# An Antibody Fv Against a Single-Stranded DNA-Binding Protein

The target was a single-stranded DNA-binding protein from Chloroflexota, one of a family that coats exposed DNA during replication and repair. The site lay mainly across its beta strands and adjoining loops, a surface of mixed charged, polar and aromatic residues.

Target sequence: MVSLNKLMLIGNVGTDPDMRYTPNGKAVTTFRLAVTRRFNGPDGEKQDDTEWFTAVTWNALAEQCSQWLTKGRRVFVEGRIKSNSWTGADGVTRFSNEIIASRVLFLDRGENQSNGGERQPVAAQASPDSQESSPSQGSEEDLPW

The binder was an antibody Fv, with its heavy chain (HC) and light chain (LC) each numbered sequentially rather than by an antibody convention.

Starting design: VH: QVQLQESGPGLVKPSETLSLTCTVSGFDIDFGYWHWVRQAPGKGLEWLGVIDWNGETYYNTPFTSRLTISVDTSKNQFSLKLSSVTAADTAVYYCARDQQQYFSHWGQGTLVTVSS VL: EIVLTQSPDFQSVTPKEKVTITCRASQSVRNYLHWYQQKPDQSPKLLIKHASTLESGIPSRFSGSGSGTDFTLTINSLEAEDAATYYCQQGFLGKATFGQGTKLEIK

Computed backbone of the complex, before any changes:
């Protein structure tokens, strides 16, 4: 039986990327991603609902994101979702929403790209046969497809 | 601007637990890597450990059995507990924020004396 | 564990001279080696990140070089305010370590 775990997000980068190497020497870059929707509340007033994700990128994708990504950039991120939970010292269980990215596309024409003429959004793609999960510690799993 | 500030008692008795809190402003602690570093009087910097947004910790090997780092996201704080202290644990304790494997932001440091 | 060994431990220098401090890692850290300045009763201050990149606001008389296991911090034309203790640090592979420090004093 084949399963599907696919998540696609468009949002704004909320933190500068954090690139590092894991103990086994693989590059990983992480950043927060804000995904906002606007809707009408019960009284017809417009309201915003922002969901935060932690984007995790590996290997070549990690290096490209570290090189090109900055806080405030608008991006498309495609990957699989991984939810983590843990209980803090205060007894409260916390959850984190992670997208293990296979593709990141820069959607804005920000500061440096408007001066050089037309450019297509930059795409970076992780190898489908080698992906790692969260850099805080997790198992990497090969995708079944 | 990201700022870090240590707080806690400056005097701890031997065999008790040293407990410190770092208050972070200008950045949400539910992301990133948050460290404790200490410096004994007249000595060099010694890394103690780190906690990340998933609650995962990594401790410097000599401290694995005595050290606990924890997070309180509602107060935007992270904490250090070091059990069974001795005079050798007298030091200035710093909290620090890691970016790209270097420490970009440091607290002012707080001296903790273990009186014997 | 990656051990960082600095040299010298101490150096007394004359203003306007060139100062060189070295840091040797027990295994390769590529370019993930960083330099800090610490004055008495102050927190460490980042000078150089990733071996050679000068942190914003740091005077250009400071520079860093090296890769792998051998790294150098250079102060061209030392000023009196540069009297301090200098540390190298690595965070490669998830755990941080510091060199033992190099104290600079002004003659």
């Amino acid at each position: 039986m084949v399963s599907l775990n696919k998540l696609m997000l468009i949002g704004n980068v909320g933190t500068d990327p954090d690139m590092r190497y894991t103990p086994n020497g693989k590059a990983v870059t992480t950043f927060r991603l804000a995904v906002t929707r606007r809707f009408n509340g019960p009284d017809g007033e417009k309201q915003d609902d922002t969901e935060w994700f932690t984007a995790v990128t590996w290997n070549a994708l990690a290096e490209q994101c570290s090189q090109w990504l900055t806080k405030g950039r608008r991006v498309f991120v495609e990957g699989r979702i991984k939810s983590n939970s843990w209980t803090g010292a205060d007894g409260v269980t916390r959850f984190s929403n992670e997208i293990i990215a296979s593709r990141v596309l820069f959607l804005d024409r920000g500061e440096n790209q408007s001066n050089g003429g037309e450019r297509q959004p930059v795409a970076a793609q992780a190898s489908p046969d080698s992906q790692e999960s969260s850099p805080s510690q997790g198992s990497e799993e090969d995708l079944p497809w | 601007q990201v700022q870090l500030q240590e707080s806690g008692p400056g005097l701890v008795k031997p065999s008790e637990t040293l407990s410190l809190t770092c208050t972070v402003s200008g950045f949400d602690i539910d992301f990133g890597y948050w460290h404790w570093v200490r410096q004994a009087p007249g000595k060099g910097l010694e890394w103690l450990g780190v906690i990340d947004w998933n609650g995962e910790t990594y401790y410097n090997t000599p401290f694995t059995s005595r050290l606990t780092i924890s997070v309180d996201t509602s107060k935007n704080q992270f904490s250090l507990k070091l059990s069974s202290v001795t005079a050798a644990d007298t030091a200035v304790y710093y909290c620090a924020r890691d970016q790209q494997q270097y420490f970009s932001h440091w607290g002012q440091g707080t001296l903790v004396t273990v009186s014997s | 564990e990656i051990v960082l060994t600095q040299s010298p431990d101490f150096q007394s220098v004359t203003p306007k001279e060139k100062v060189t401090i070295t840091c040797r890692a027990s295994q390769s850290v590529r370019n993930y080696l960083h330099w800090y300045q610490q004055k008495p009763d102050q927190s460490p201050k980042l000078l150089i990140k990733h071996a050679s990149t000068l942190e914003s606001g740091i005077p250009s008389r400071f520079s860093g070089s090296g890769s792998g296991t051998d790294f150098t911090l250079t102060i061209n034309s030392l000023e009196a305010e540069d009297a301090a203790t200098y540390y190298c640090q690595q965070g490669f592979l998830g755990k941080a370590t510091f060199g033992q420090g190099t104290k600079l004093e002004i003659k």

All structures and changes in binding were computed, not measured. Each variant was made from the best design so far, the incumbent, and compared with it.

## The second heavy-chain loop and the target's strands

Introduced into the starting design, lysine in place of HC Asn54 produced no net change in predicted binding. The asparagine, in CDR-H2, had rested against target Asn84 and hydrogen-bonded to target Ser96, Glu98 and Ser134. Lysine kept only the bond from its backbone to target Trp86, and neighbouring HC Trp53 lost its bond to target Glu98. That polar network apparently contributed little on balance, perhaps because exposed polar groups can bond to water instead. The edit was not kept.

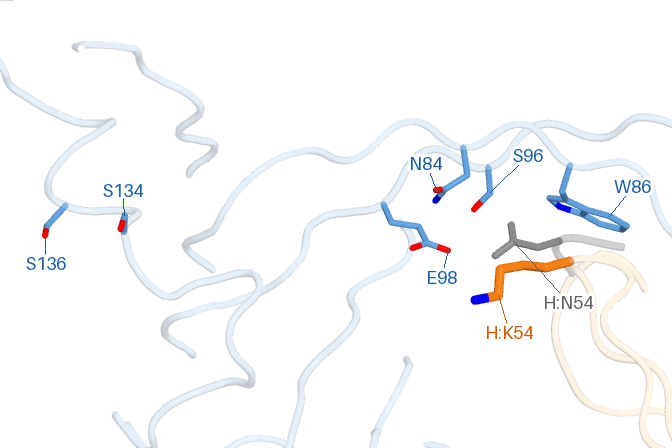
Lysine (orange) in place of HC Asn54 (gray), with target residues in blue, including Asn84, Trp86, Ser96 and Glu98. Here and below, any dashes link polar atoms that lie close in one sampled model; the discussion ignores those that don't recur across predictions.

All told, the variant with serine in place of HC Asp30 and phenylalanine in place of HC Asn54 was predicted to bind more weakly. Serine, in CDR-H1, gave up a salt bridge to target Arg32 and only grazed target Trp86. Phenylalanine lay against target Asn84 and Glu98 without any of the asparagine's hydrogen bonds, even the one from the backbone. Either the lost charge or the nonpolar ring among polar groups could have been responsible, and both edits were dropped.

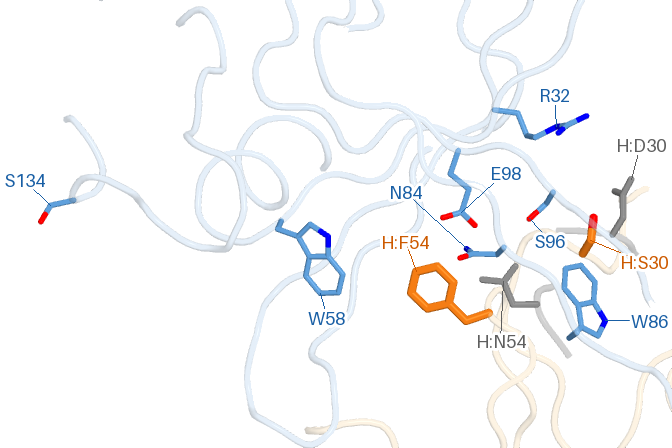
Phenylalanine in place of HC Asn54 and serine in place of HC Asp30, with target Arg32, Asn84, Trp86 and Glu98.

## The heavy chain around target Asp18 and Arg20

With asparagine in place of HC Tyr33 and valine in place of LC Leu93, the binder ranked far below the incumbent in predicted binding. The CDR-H1 tyrosine had leaned on target Asp18 and Arg20, and the CDR-L3 leucine on target Pro23. The variant could not be placed reliably on the target, so no new contacts could explain the loss. It was set aside.

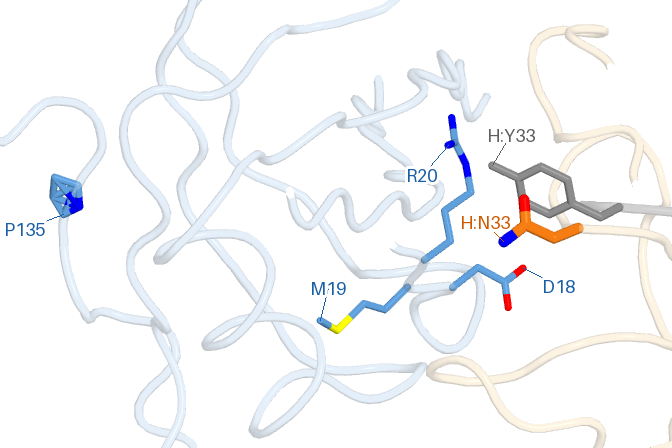
Asparagine in place of HC Tyr33, with target Asp18, Met19 and Arg20.

Asparagine in place of HC Tyr33, introduced this time with methionine in place of HC Glu56, produced a loss in predicted binding. The short amide scarcely reached target Arg20, and methionine, in CDR-H2, found no lasting partner where glutamate had met target Ser136. The Fv shifted: HC Asp52 gained a salt bridge to target Arg20, but HC Asp30 lost its own to target Arg32, and HC Trp53 lost contacts with target Thr54 and Trp86. The tyrosine ring may have helped to seat the binder, though the paired edit left this uncertain. The starting design remained the incumbent.

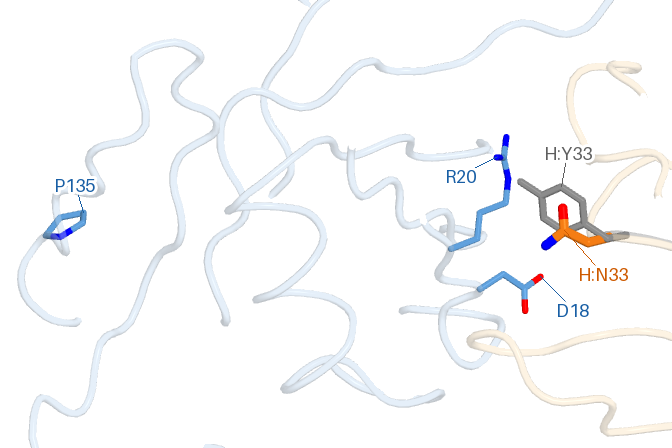
Asparagine in place of HC Tyr33, with target Asp18, Arg20 and Pro135.

The variant with tryptophan in place of HC Phe31 and tyrosine in place of HC Gln99 was, all told, predicted to bind more strongly, and it became the incumbent. Tryptophan, in CDR-H1, covered the same patch as phenylalanine: target Thr15, Thr30, Phe31, Arg32 and Thr54. In CDR-H3, where glutamine had only brushed target Asp18, tyrosine stretched along target Asp16, Pro17 and Asp18 and hydrogen-bonded to the proline's backbone. HC Phe27 and Tyr33 lost touch with target Thr15 and Asp18, respectively. Aromatic rings stack well against proline, which offered a plausible reason for the gain, but this variant did not separate the two edits.

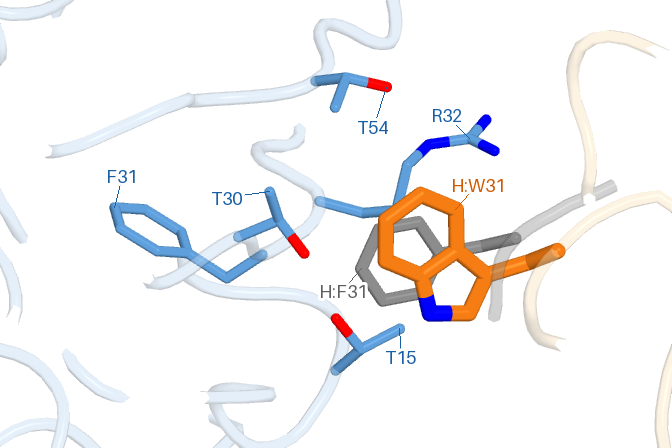
Tryptophan in place of HC Phe31, with target Thr15, Thr30, Phe31, Arg32 and Thr54.

With asparagine in place of HC Tyr33 and tryptophan in place of HC Tyr58, the binder was expected to rank far below the new incumbent. Asparagine hydrogen-bonded to target Asp18 and still touched Arg20, while the CDR-H2 tryptophan reached target Pro23 from a position with no stable contact before. However, HC Asp98 lost its salt bridge to target Arg20, which now paired with HC Asp52, and CDR-H2 lost bonds to target Trp86 and Glu98. Neither edit was kept. Every variant lacking HC Tyr33 had fared worse, suggesting that its ring suited the flat, charged end of the arginine, although that edit was never made alone.

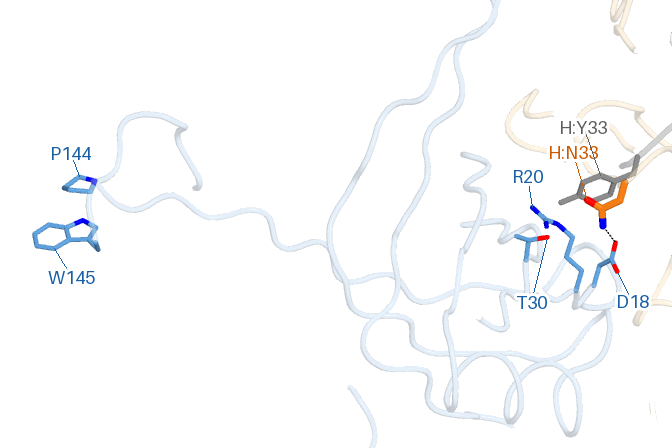
Asparagine in place of HC Tyr33, with target Asp18, Arg20 and Thr30.

## The flanks at target Tyr21 and Glu98

Introduced into the incumbent, histidine in place of LC Leu93 left predicted binding essentially unchanged and was not adopted. Histidine sat against target Pro23 as leucine had, so this contact did not appear to need an aliphatic side chain.

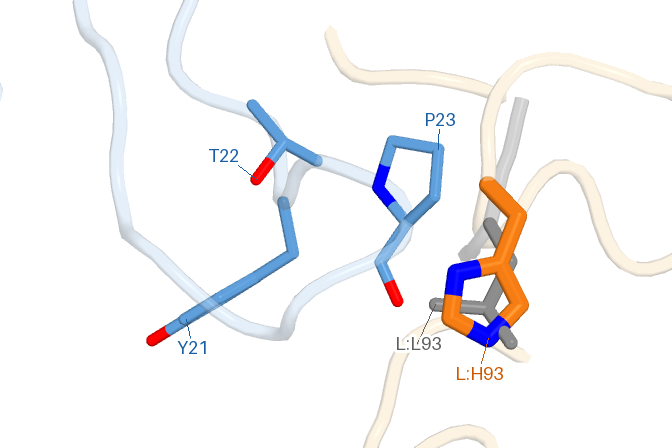
Histidine in place of LC Leu93, with target Tyr21, Thr22 and Pro23.

Overall, the variant with glutamine in place of HC Asn54 and histidine in place of LC Arg30 was predicted to bind far more weakly. Glutamine, one methylene longer, kept a hydrogen bond to target Glu98 but lost those to Ser96 and Trp86. In CDR-L1, histidine did not maintain the longer arginine's contact with target Tyr21, and HC Tyr99 also slipped off target Pro17. Loosening both flanks together may have accounted for the size of the loss. The incumbent stood.

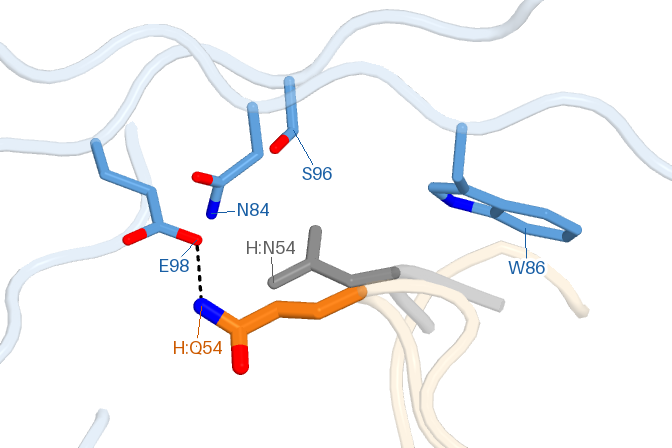
Glutamine in place of HC Asn54, with target Asn84, Trp86, Ser96 and Glu98.

With lysine in place of HC Asn54 and phenylalanine in place of LC Tyr32, the binder ranked alongside the incumbent in predicted binding and did not replace it. Lysine lost the bond to target Ser96 but formed a salt bridge with Glu98. Phenylalanine, in CDR-L1, lay against target Arg20 and Tyr21 but had no hydroxyl to bond to the backbone of target Met19. Both lysine variants preserved the backbone bond from HC position 54 to target Trp86, whereas phenylalanine and glutamine there did not, hinting that this bond mattered more than those of the side chain.

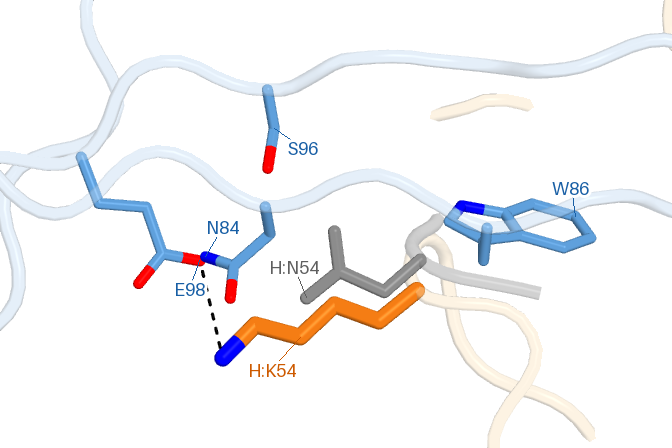
Lysine in place of HC Asn54, with target Asn84, Trp86, Ser96 and Glu98.

Threonine in place of HC Trp53 produced no net change in computed binding and was not retained. The CDR-H2 tryptophan had rested on target Thr54 and bonded through its backbone to target Trp86, whereas threonine only skimmed target Trp86 and Arg94. Either the large ring added little, or new bonds from HC Gln101 and LC Leu93 to the backbone of target Tyr21 made up for it.

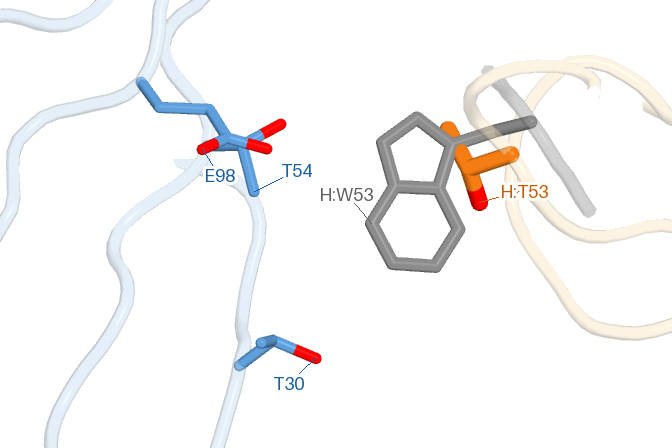
Threonine in place of HC Trp53, with target Thr30, Thr54 and Glu98.

All told, the variant with lysine in place of LC Arg30 was predicted to bind no differently, and the incumbent stayed. Lysine lay along target Tyr21 as arginine had, consistent with either long, positive side chain suiting the aromatic ring.

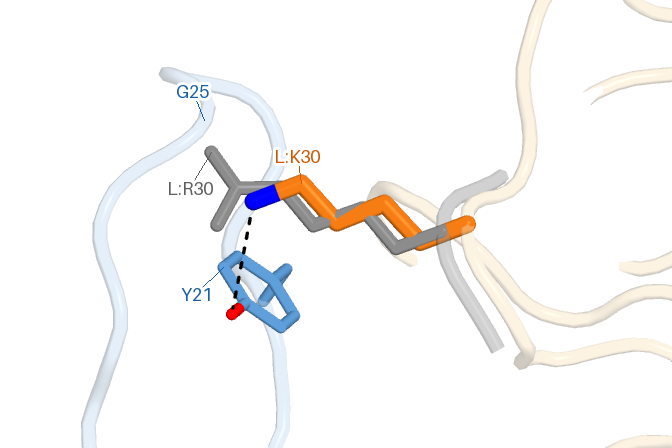
Lysine in place of LC Arg30, with target Tyr21 and Gly25.

## The heavy chain at target Pro17 and Thr54

With valine in place of HC Tyr99, the binder ranked below the incumbent in predicted binding, and the edit was discarded. Valine made only glancing contact with target Asp18, giving up the surface along Asp16 and Pro17 and the hydrogen bond to the target backbone. This single edit indicated that the tyrosine contributed in its own right, probably through its reach and its hydroxyl.

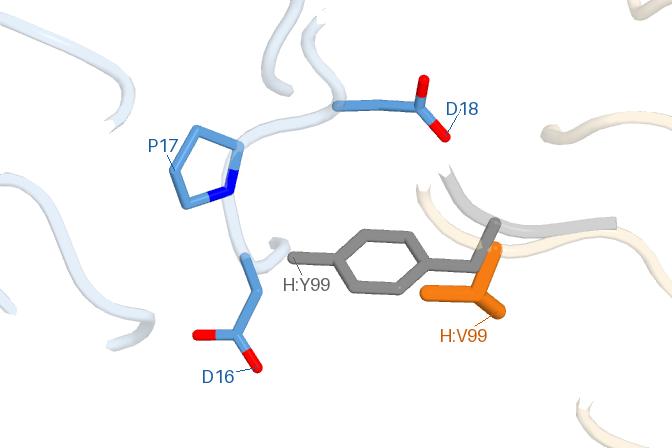
Valine in place of HC Tyr99, with target Asp16, Pro17 and Asp18.

Introduced into the incumbent, tyrosine in place of HC Trp53 produced a gain in predicted binding and was carried forward. Tyrosine preserved both the contact with target Thr54 and the backbone bond to target Trp86. HC Gln101 gained a bond to the backbone of target Tyr21, but that bond had also appeared in variants that brought no gain. The contacts therefore did not explain the improvement.

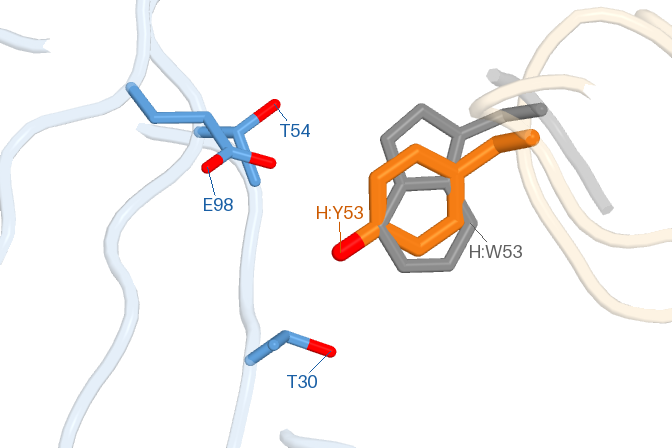
Tyrosine in place of HC Trp53, with target Thr30, Thr54 and Glu98.

## The light chain along target Met19 to Gly25

On balance, the variant with serine in place of LC Tyr32 was expected to bind about as well as the incumbent, and it was not kept. Serine lost the ring's contacts with target Arg20 and Tyr21 and its bond to the Met19 backbone. LC Arg30 meanwhile traded a hydrogen bond with target Tyr21 for one with the backbone of Gly25. As with phenylalanine earlier, the result suggested that this tyrosine was replaceable despite its contacts.

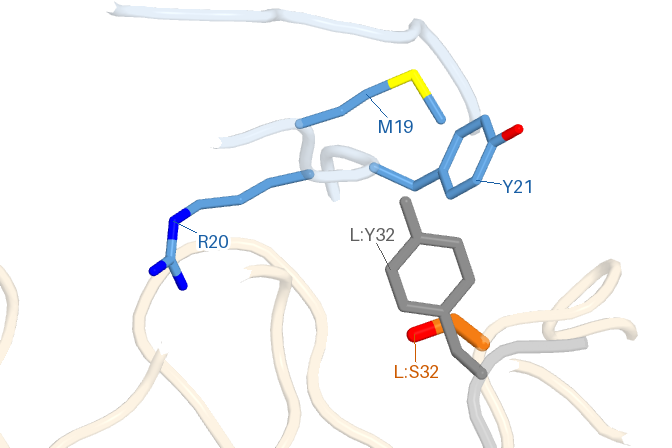
Serine in place of LC Tyr32, with target Met19, Arg20 and Tyr21.

With lysine in place of LC Arg30 and glycine in place of LC Leu93, the binder ranked above the incumbent in predicted binding and succeeded it. Lysine touched target Tyr21 and Gly25, without arginine's hydrogen bond. Glycine exchanged leucine's contact with target Pro23 for a hydrogen bond between its own backbone and that of target Tyr21. Its flexibility may have eased the approach of the two chains, although leucine had sometimes made the same bond. An unfavorable proximity between HC Asp98 and target Asp18 also disappeared. Lysine alone had been neutral in an earlier incumbent, which pointed to glycine or to the combination.

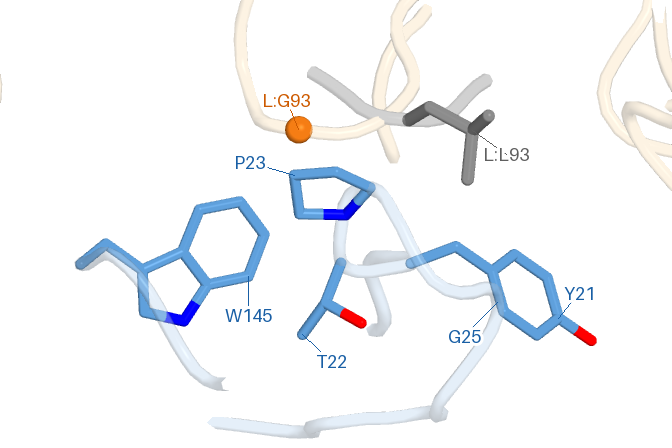
Glycine in place of LC Leu93, with target Tyr21, Thr22, Pro23 and Gly25.

## The third heavy-chain loop

Introduced into this incumbent, asparagine in place of HC Tyr99 produced a large loss in predicted binding and was rejected. Like valine, it hardly reached target Asp18 and lost the contacts with Asp16 and Pro17. Farther away, HC Asp30 lost a backbone bond to target Arg32, and LC Lys30 parted from target Gly25. Smaller side chains, whether polar or nonpolar, seemed unable to span this stretch.

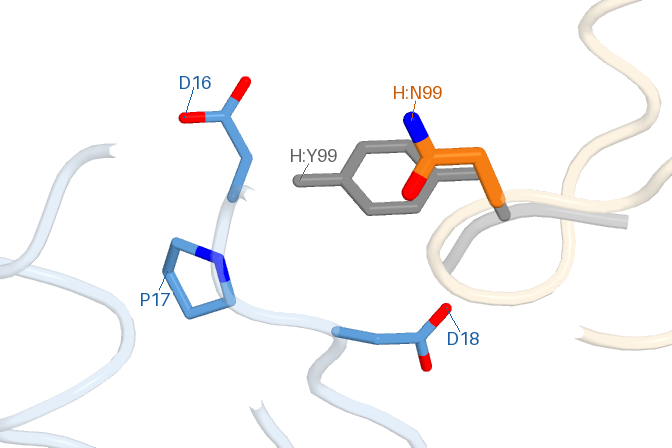
Asparagine in place of HC Tyr99, with target Asp16, Pro17 and Asp18.

## The interface as a whole

The best design carried HC Trp31, Tyr53 and Tyr99 together with LC Lys30 and Gly93. It ranked far above the starting design in predicted binding, and its interface was modelled with confidence.

Final design: VH: QVQLQESGPGLVKPSETLSLTCTVSGFDIDWGYWHWVRQAPGKGLEWLGVIDYNGETYYNTPFTSRLTISVDTSKNQFSLKLSSVTAADTAVYYCARDYQQYFSHWGQGTLVTVSS VL: EIVLTQSPDFQSVTPKEKVTITCRASQSVKNYLHWYQQKPDQSPKLLIKHASTLESGIPSRFSGSGSGTDFTLTINSLEAEDAATYYCQQGFGGKATFGQGTKLEIK

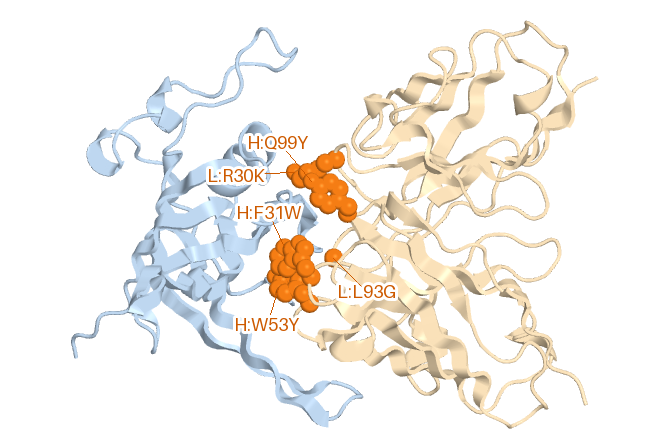
The final complex, with the target in pale blue, the binder in pale orange and the side chains that differ from the start as orange spheres.

The predictions favored aromatic heavy-chain residues laid across the target's largely polar surface. The clearest case was tyrosine at HC 99, spanning target Asp16 to Asp18. Tyrosine was also preferred at HC 53, beside target Thr54, and, on the evidence of paired edits, at HC 33, against target Arg20, which also formed a salt bridge with HC Asp98. Tryptophan at HC 31 covered the patch around target Thr30, though its separate contribution was unknown. At HC 54, asparagine and lysine both served, each keeping the backbone bond to target Trp86.

On the light chain, the favored pairing was a long, positive side chain at LC 30, against target Tyr21, with glycine at LC 93, while LC 32 tolerated change. The predictions argued most directly against a small side chain at HC 99. Less certainly, because the edits came in pairs, they also argued against asparagine at HC 33, phenylalanine or glutamine at HC 54, serine at HC 30 and histidine at LC 30.